# Fitting a nanobody to a bacterial HMA domain

A phenylalanine lies next to the final arginine in the target sequence, which comes from a bacterial HMA domain-containing protein. The starting nanobody covers this aromatic ring and the neighboring strands. All structures and outcomes here come from computation, and none has been measured in a laboratory.

Target sequence: MTKVVLSVPAIDCEHCEHAVTTALHPLAGVQSVKVDIEAKLVHLEFDEGQLSLAKVKSVLAEEDYPVESVATFR

Starting nanobody: EVQLVESGGGLVQAGGSLRLFCAASGFTLSDYGAAWLRQAPGKRREWVALITDGGNTMYADSVKDRFTISRDNAKNTVSLQMNSLKPEDTAIYFCARLADIVFDLWGQGTQVTVSS

Backbone model:
């Protein structure tokens, strides 16, 4: 399991939160998606054996929520 | 008791530097992530910099290359070095503990004022 936080500056409302979670939850390997609207951060827990970070970034970019940066948790 | 206490705020001229400190007590800060957030008058609080429990750092674009977050595990502190300060950096700066993506413990905040 890999845990990351993504900065996503386009997030500004509950509609944005819903769009992000709807795009990521169906991806194989996703265990958890949480969004902090005020901070514009997305926490993602996923199985790197099934899903790559590059795919996550691609999916979000196609939905007009490009990832600005990523930090990895222990 | 479990708490975070910020210090180091003050008045500084544009182009100047300031270093903020956040001291944790009642828990081991390196078991968590930590972040600095700020709130300017009339604006929503915004994320500025964070450091994960693994030591990975991330910065908001508005402060990238000017601000540096660091953690001192021996002193149980996190700090924010702020260089090339601009008037738009004027805000109350908060230190927060990051458990997953939840900011579950907050300091009282320290005022930073950047004069033109």
């Amino acid at each position: 399991m890999t845990k990351v936080v993504l900065s996503v500056p386009a997030i500004d409302c509950e509609h944005c939160e819903h769009a992000v979670t709807t795009a990521l939850h169906p991806l194989a390997g996703v265990q958890s998606v949480k969004v902090d609207i005020e901070a514009k951060l997305v926490h993602l827990e996923f199985d790197e054996g099934q899903l790559s970070l590059a795919k996550v970034k691609s999916v979000l970019a196609e939905e007009d929520y490009p990832v600005e940066s990523v930090a990895t948790f222990r | 008791e479990v708490q975070l206490v910020e210090s180091g705020g003050g008045l500084v001229q544009a182009g100047g530097s300031l270093r903020l400190f956040c001291a944790a007590s009642g828990f081991t800060l390196s078991d968590y992530g930590a972040a600095w957030l700020r709130q300017a008058p009339g604006k929503r609080r915004e994320w500025v910099a964070l450091i994960t429990d693994g030591g990975n750092t991330m910065y908001a674009d508005s402060v990238k290359d000017r601000f540096t977050i660091s953690r001192d595990n021996a002193k149980n502190t996190v700090s924010l070095q702020m260089n090339s300060l601009k008037p738009e950096d004027t805000a109350i700066y908060f230190c927060a503990r990051l458990a997953d993506i939840v900011f579950d413990l907050w300091g009282q905040g320290t005022q930073v004022t950047v004069s033109s």

Nanobody residues are numbered sequentially, not by an antibody scheme. Each trial makes substitutions in the reference, the best nanobody so far.

## T52G+L98I

Binder T52, in CDR2, touches target A71, T72 and F73 and hydrogen-bonds to the T72 backbone, while binder L98, in CDR3, also meets F73. What does T52G+L98I do?

The variant ranks far worse than the start and cannot be placed reliably on the target. Glycine removes the hydroxyl and isoleucine reshapes a hydrophobic contact, so either could be responsible.

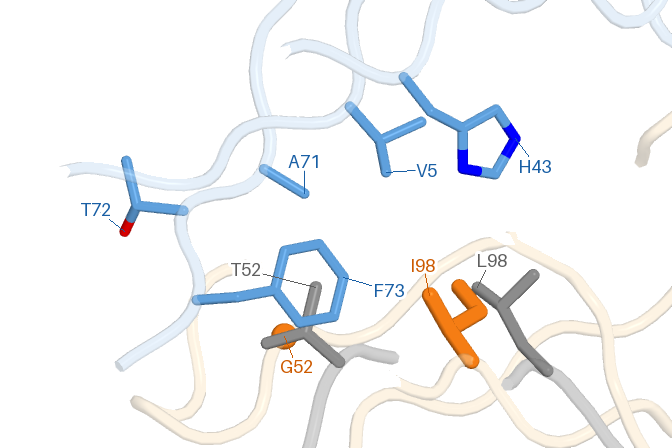
T52G+L98I near target A71, T72 and F73, with old side chains in gray, new ones in orange and target residues in blue. Each close-up shows one of several predicted models, with close polar atoms joined by dashes; the text follows the consensus of the predictions, so the two can differ.

## L50Y+G54D+L98F

Binder L50 rests against target V5, G54 grazes target R74, and L98 touches target F73. How does L50Y+G54D+L98F fare?

Predicted affinity decreases sharply, and no trustworthy arrangement emerges. The two new rings may crowd the interface, although their effect cannot be separated from that of the aspartate.

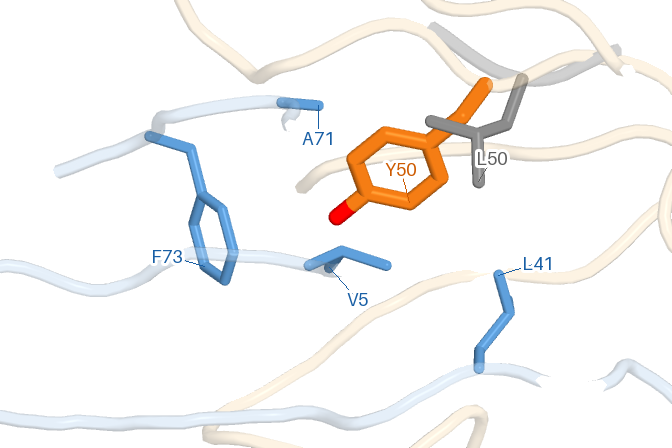
L50Y with target V5, L41, A71 and F73.

## D53N

In CDR2, binder D53 lies against target R74 and hydrogen-bonds to its backbone. What follows from D53N?

It is predicted to destabilize the complex greatly, leaving the binder's position uncertain. Asparagine is about the same size but neutral, which suggests that negative charge matters beside this arginine.

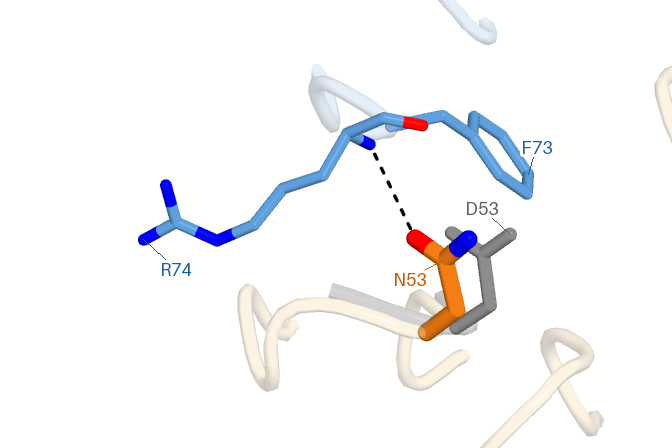
D53N beside target F73 and R74.

## G54A+D100E

Binder G54 only brushes target R74, and D100, in CDR3, forms a salt bridge with target K3. What happens with G54A+D100E?

Predicted affinity increases, and this variant replaces the start as the reference. Binder A54 contacts target F73 and R74, while E100 pairs with target K34 instead of K3. The added methyl group, the longer acidic side chain or both may supply the gain.

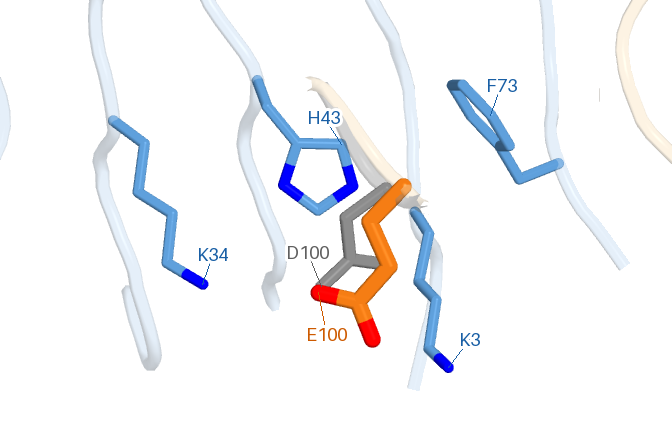
D100E with target K3, K34, H43 and F73.

## N56L+M58Y+L98H

Binder N56 touches target A71 and T72, M58 spreads over target V5, S7 and S69 through A71, and L98 meets target F73. Where does N56L+M58Y+L98H rank?

It ranks far worse, with no dependable model of its contacts. A rigid tyrosine may not follow the strands as flexible methionine does, but any of the three substitutions could contribute.

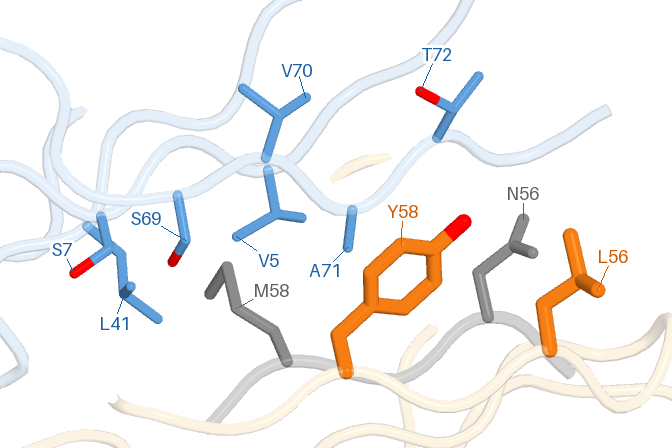
N56L+M58Y near target V5, S7 and S69 through T72.

## D53Y+E100L

Binder D53 hydrogen-bonds with target R74, and E100 has its salt bridge to target K34. What comes of replacing both acids through D53Y+E100L?

Predicted affinity decreases steeply, and the binding geometry is unresolved. Losing the charge at position 53 could be enough, as D53N suggests, so the leucine's share is unknown.

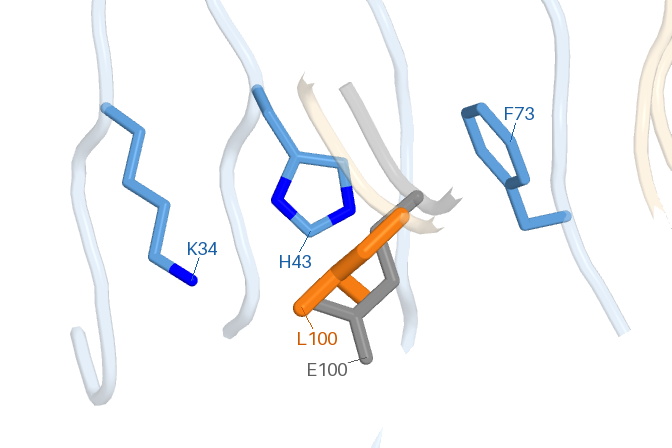
E100L, laid onto the earlier design's pose, with target K34, H43 and F73.

## I101Q

In CDR3, binder I101 leans on target K34 and H43. How does the complex respond to I101Q?

The substitution is predicted to stabilize it greatly and joins the reference. Binder Q101 keeps both contacts and adds a hydrogen bond to target S32, so an amide probably suits this polar patch better than a hydrocarbon. Elsewhere, binder R45 regains a salt bridge to target E38 that the start had, D53 touches target F73, and E100 loses its salt bridge to target K34.

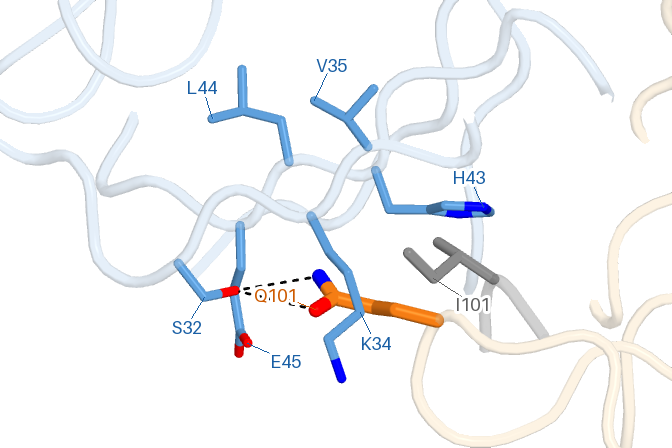
I101Q among target S32, K34 and H43.

## T52Y+L98N+Q101L

Binder T52 sits against target A71 through F73, L98 now touches target H43 and F73, and Q101 bonds to target S32. What is the effect of T52Y+L98N+Q101L?

The design ranks far worse, and its placement is unreliable. Tyrosine may be too large for position 52, asparagine offers less hydrophobic surface, and leucine cannot make glutamine's hydrogen bond. Their individual costs are unknown.

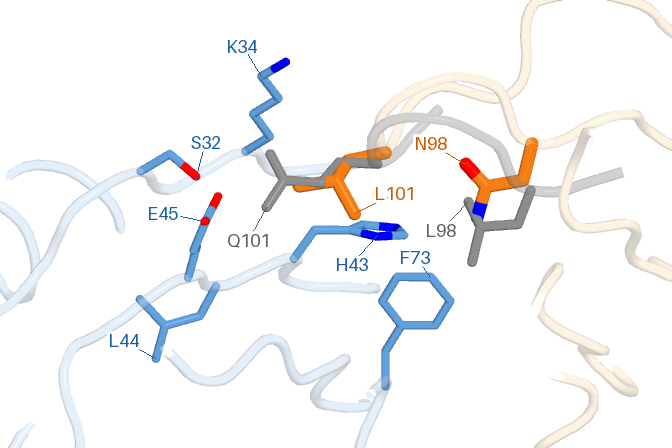
L98N+Q101L with target S32, K34, H43 and F73.

## V102K

Binder V102, in CDR3, touches target K34. What does V102K change?

Predicted affinity stays about the same, and the reference keeps valine. Binder K102 finds no lasting partner, and N56 loses a hydrogen bond to the target T72 backbone. The valine's contact appears to contribute little.

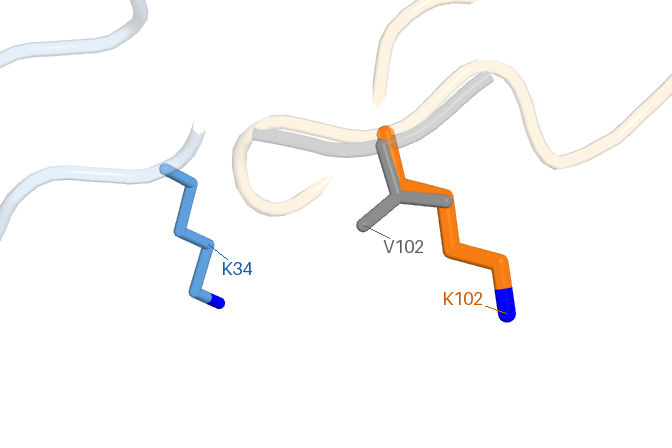
V102K beside target K34.

## L50E+N56R

Binder L50 covers target V5, while N56 touches target A71 and T72 and bonds to the latter's backbone. How does L50E+N56R turn out?

A large decrease in predicted affinity follows, with no clear binding arrangement. Burying a glutamate against valine is probably costly, and the long arginine may also fit poorly.

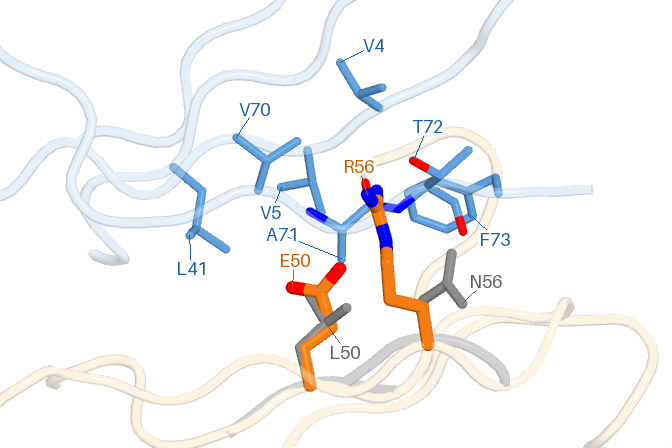
L50E+N56R, laid onto the earlier design's pose, near target V5, A71 and T72.

## L29S+N56S+L98V

Binder L29, in CDR1, has no persistent target contact, N56 lies along target A71 and T72, and L98 meets target H43 and F73. What do the smaller side chains of L29S+N56S+L98V do?

The variant ranks better, and all three enter the reference. Binder S56 preserves the asparagine's contacts, including the bond to the target T72 backbone, and V98 retains only target F73. Binder E100 gains a backbone hydrogen bond to target K34, which V102 no longer touches. These contacts do not clearly explain the gain or single out one substitution.

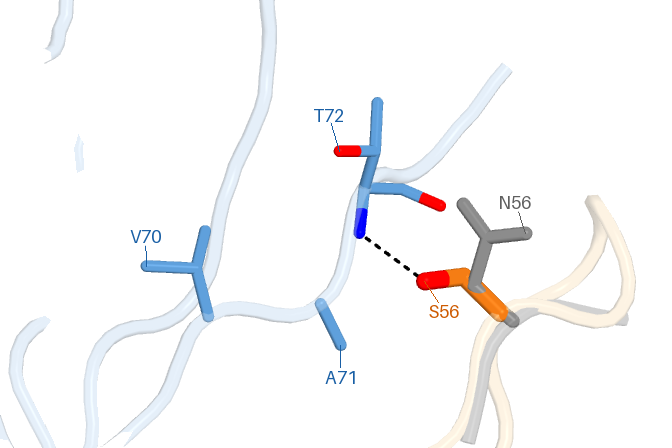
N56S with target V70, A71 and T72.

## Q101N

Binder Q101 lies against target K34 and H43 and bonds to target S32. What happens when Q101N shortens it by one carbon?

Predicted affinity decreases. Binder N101 still touches target K34 and H43 but lacks the hydrogen bond, probably because its amide no longer reaches the serine.

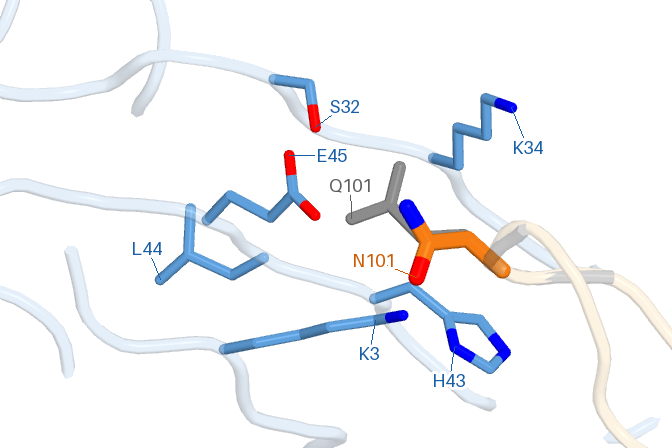
Q101N near target S32, K34 and H43.

## D53Q

Binder D53 holds target R74 through close contact and hydrogen bonds. How does D53Q compare?

It ranks far worse. Binder Q53 touches target F73 instead of R74, and A54 loses its own contact with that ring. As with asparagine, a neutral amide seems a poor replacement for the short acid.

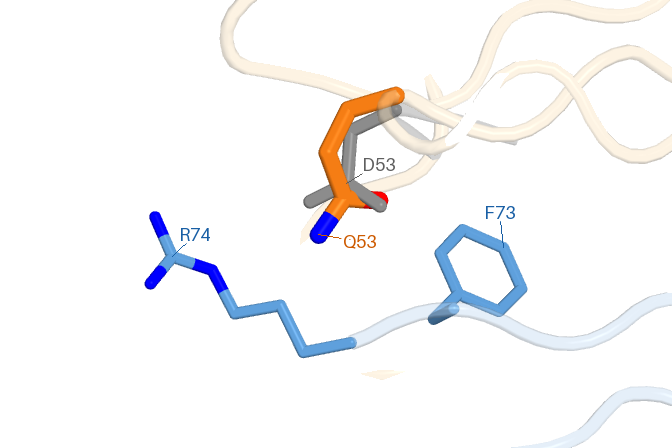
D53Q with target F73 and R74.

## G33P

In CDR1, binder G33 makes only a glancing contact with target F73. What results from G33P?

Proline is predicted to destabilize the complex severely, even though it now rests against target F73. The contacts do not explain this, but proline may strain a backbone shape that glycine allows.

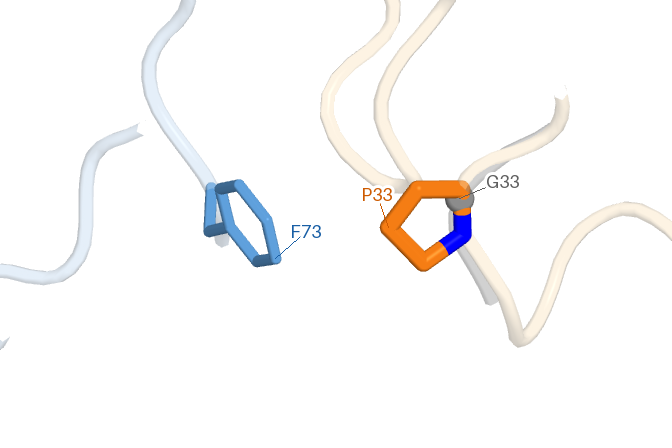
G33P next to target F73.

## T52N+V98D+Q101D

Binder T52 bonds to the target T72 backbone, V98 touches target F73, and Q101 bonds to target S32. Where does T52N+V98D+Q101D leave the design?

Predicted affinity decreases greatly, and the new contacts cannot be established. A charge beside the aromatic ring, a shorter reach at position 101 and the loss of threonine's shape are all plausible causes.

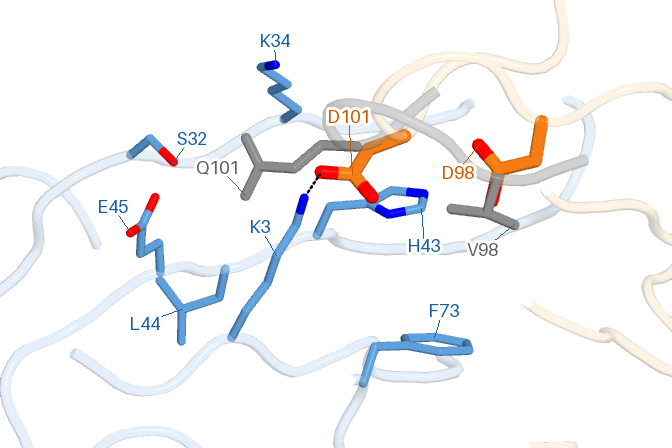
V98D+Q101D with target S32, K34, H43 and F73.

## T52I+E100Q

Binder T52 nestles against target A71 through F73, and E100 makes a backbone hydrogen bond to target K34. What does T52I+E100Q bring?

This pair ranks far worse and gives no reliable complex. Isoleucine keeps threonine's branching but lacks its hydroxyl, a likely cost, though the lost charge at position 100 may also count.

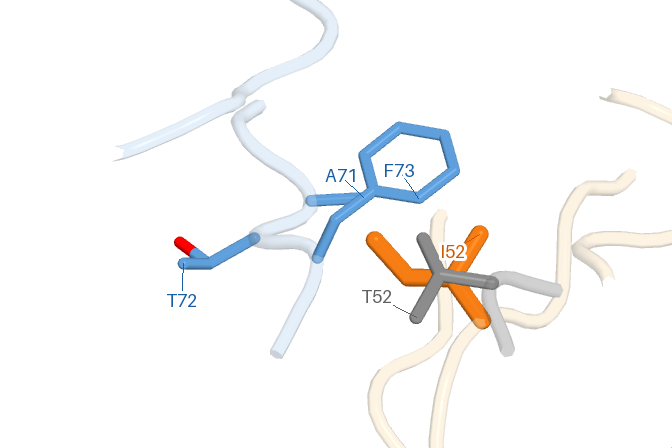
T52I beside target A71, T72 and F73.

## T52I+D53R+S56D

Binder T52 and S56 both bond to the target T72 backbone, and D53 bonds to target R74. How does CDR2 take T52I+D53R+S56D?

The combination is predicted to destabilize the complex heavily, and the binder's orientation is in doubt. It removes both hydroxyls and puts a positive charge by the target arginine, changes that could each disrupt the loop's hydrogen bonds.

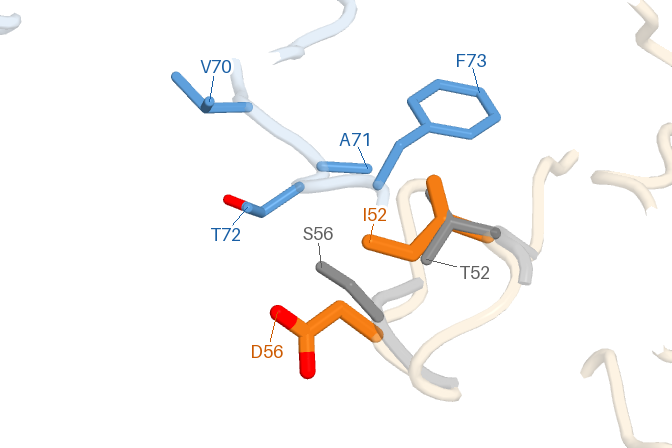
T52I+S56D, laid onto the earlier design's pose, with target V70 through F73.

## T52P

Binder T52 combines contact with target A71 through F73 and a hydrogen bond to the T72 backbone. What does T52P do alone?

Predicted affinity decreases by a wide margin. Proline touches the same residues without the hydrogen bond. Binder S56 also loses its bond to target T72 and its contact with A71, and A54 leaves target F73. New interactions of binder L50 with target F73 and binder Q101 with target H43 do not compensate, suggesting that packing alone cannot replace those hydrogen bonds.

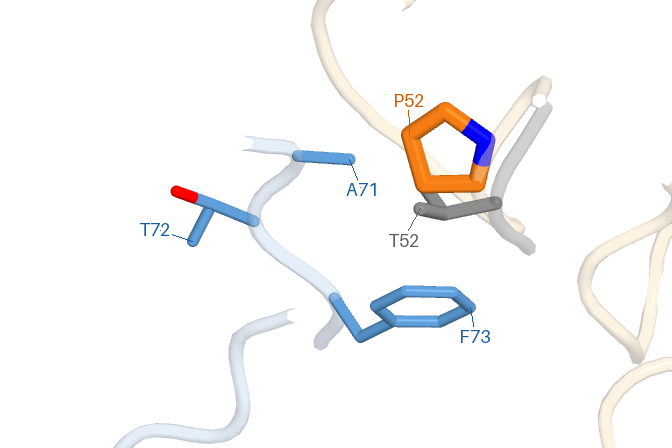
T52P near target A71, T72 and F73.

## G33V+Q101T

Binder G33 skims target F73, while Q101 engages target S32, K34 and H43. How does G33V+Q101T rank?

It ranks far worse. Binder V33 meets target F73 as V98 loses that contact, and T101 keeps target K34 and H43 without bonding to S32. Binder D31 gains a salt bridge to target R74, but E100 loses its bond to target K34. Crowding at the ring and threonine's short reach may both contribute.

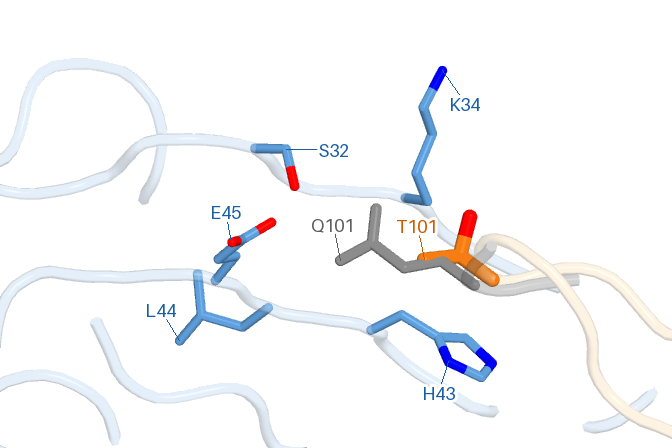
Q101T with target S32, K34 and H43.

## L29S+G54A+N56S+L98V+D100E+I101Q

The best design overall carries these six substitutions. It ranks far better than the start, and its interface is predicted with confidence.

Final nanobody: EVQLVESGGGLVQAGGSLRLFCAASGFTSSDYGAAWLRQAPGKRREWVALITDAGSTMYADSVKDRFTISRDNAKNTVSLQMNSLKPEDTAIYFCARVAEQVFDLWGQGTQVTVSS

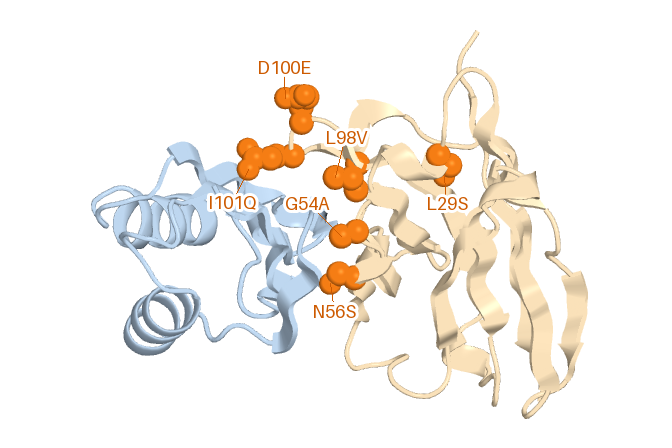
The whole final complex, with the target in pale blue, the binder in pale orange and side chains that differ from the start as orange spheres.

## What does this target want from a binder?

The predictions favor a CDR2 that hydrogen-bonds to the end of the target chain: threonine at binder position 52 and a small polar residue at 56 for the target T72 backbone, and aspartate at 53 for target R74. Around target F73 they favor compact nonpolar side chains, binder A54 and V98, although each arrived with other substitutions.

On the strands, the clearest preference is glutamine at binder position 101, long enough to reach target S32 while lying against K34 and H43. Binder W47, L50, M58 and F103 provide hydrophobic cover around target V5 and L41, and binder R45 pairs with target E38, but none of these was varied alone.

The predictions argue against neutralizing binder D53, shortening Q101, or placing proline at 33 or 52. Bulky or charged replacements at 50, 58 and 98 also look unfavorable, though that evidence comes only from combined substitutions.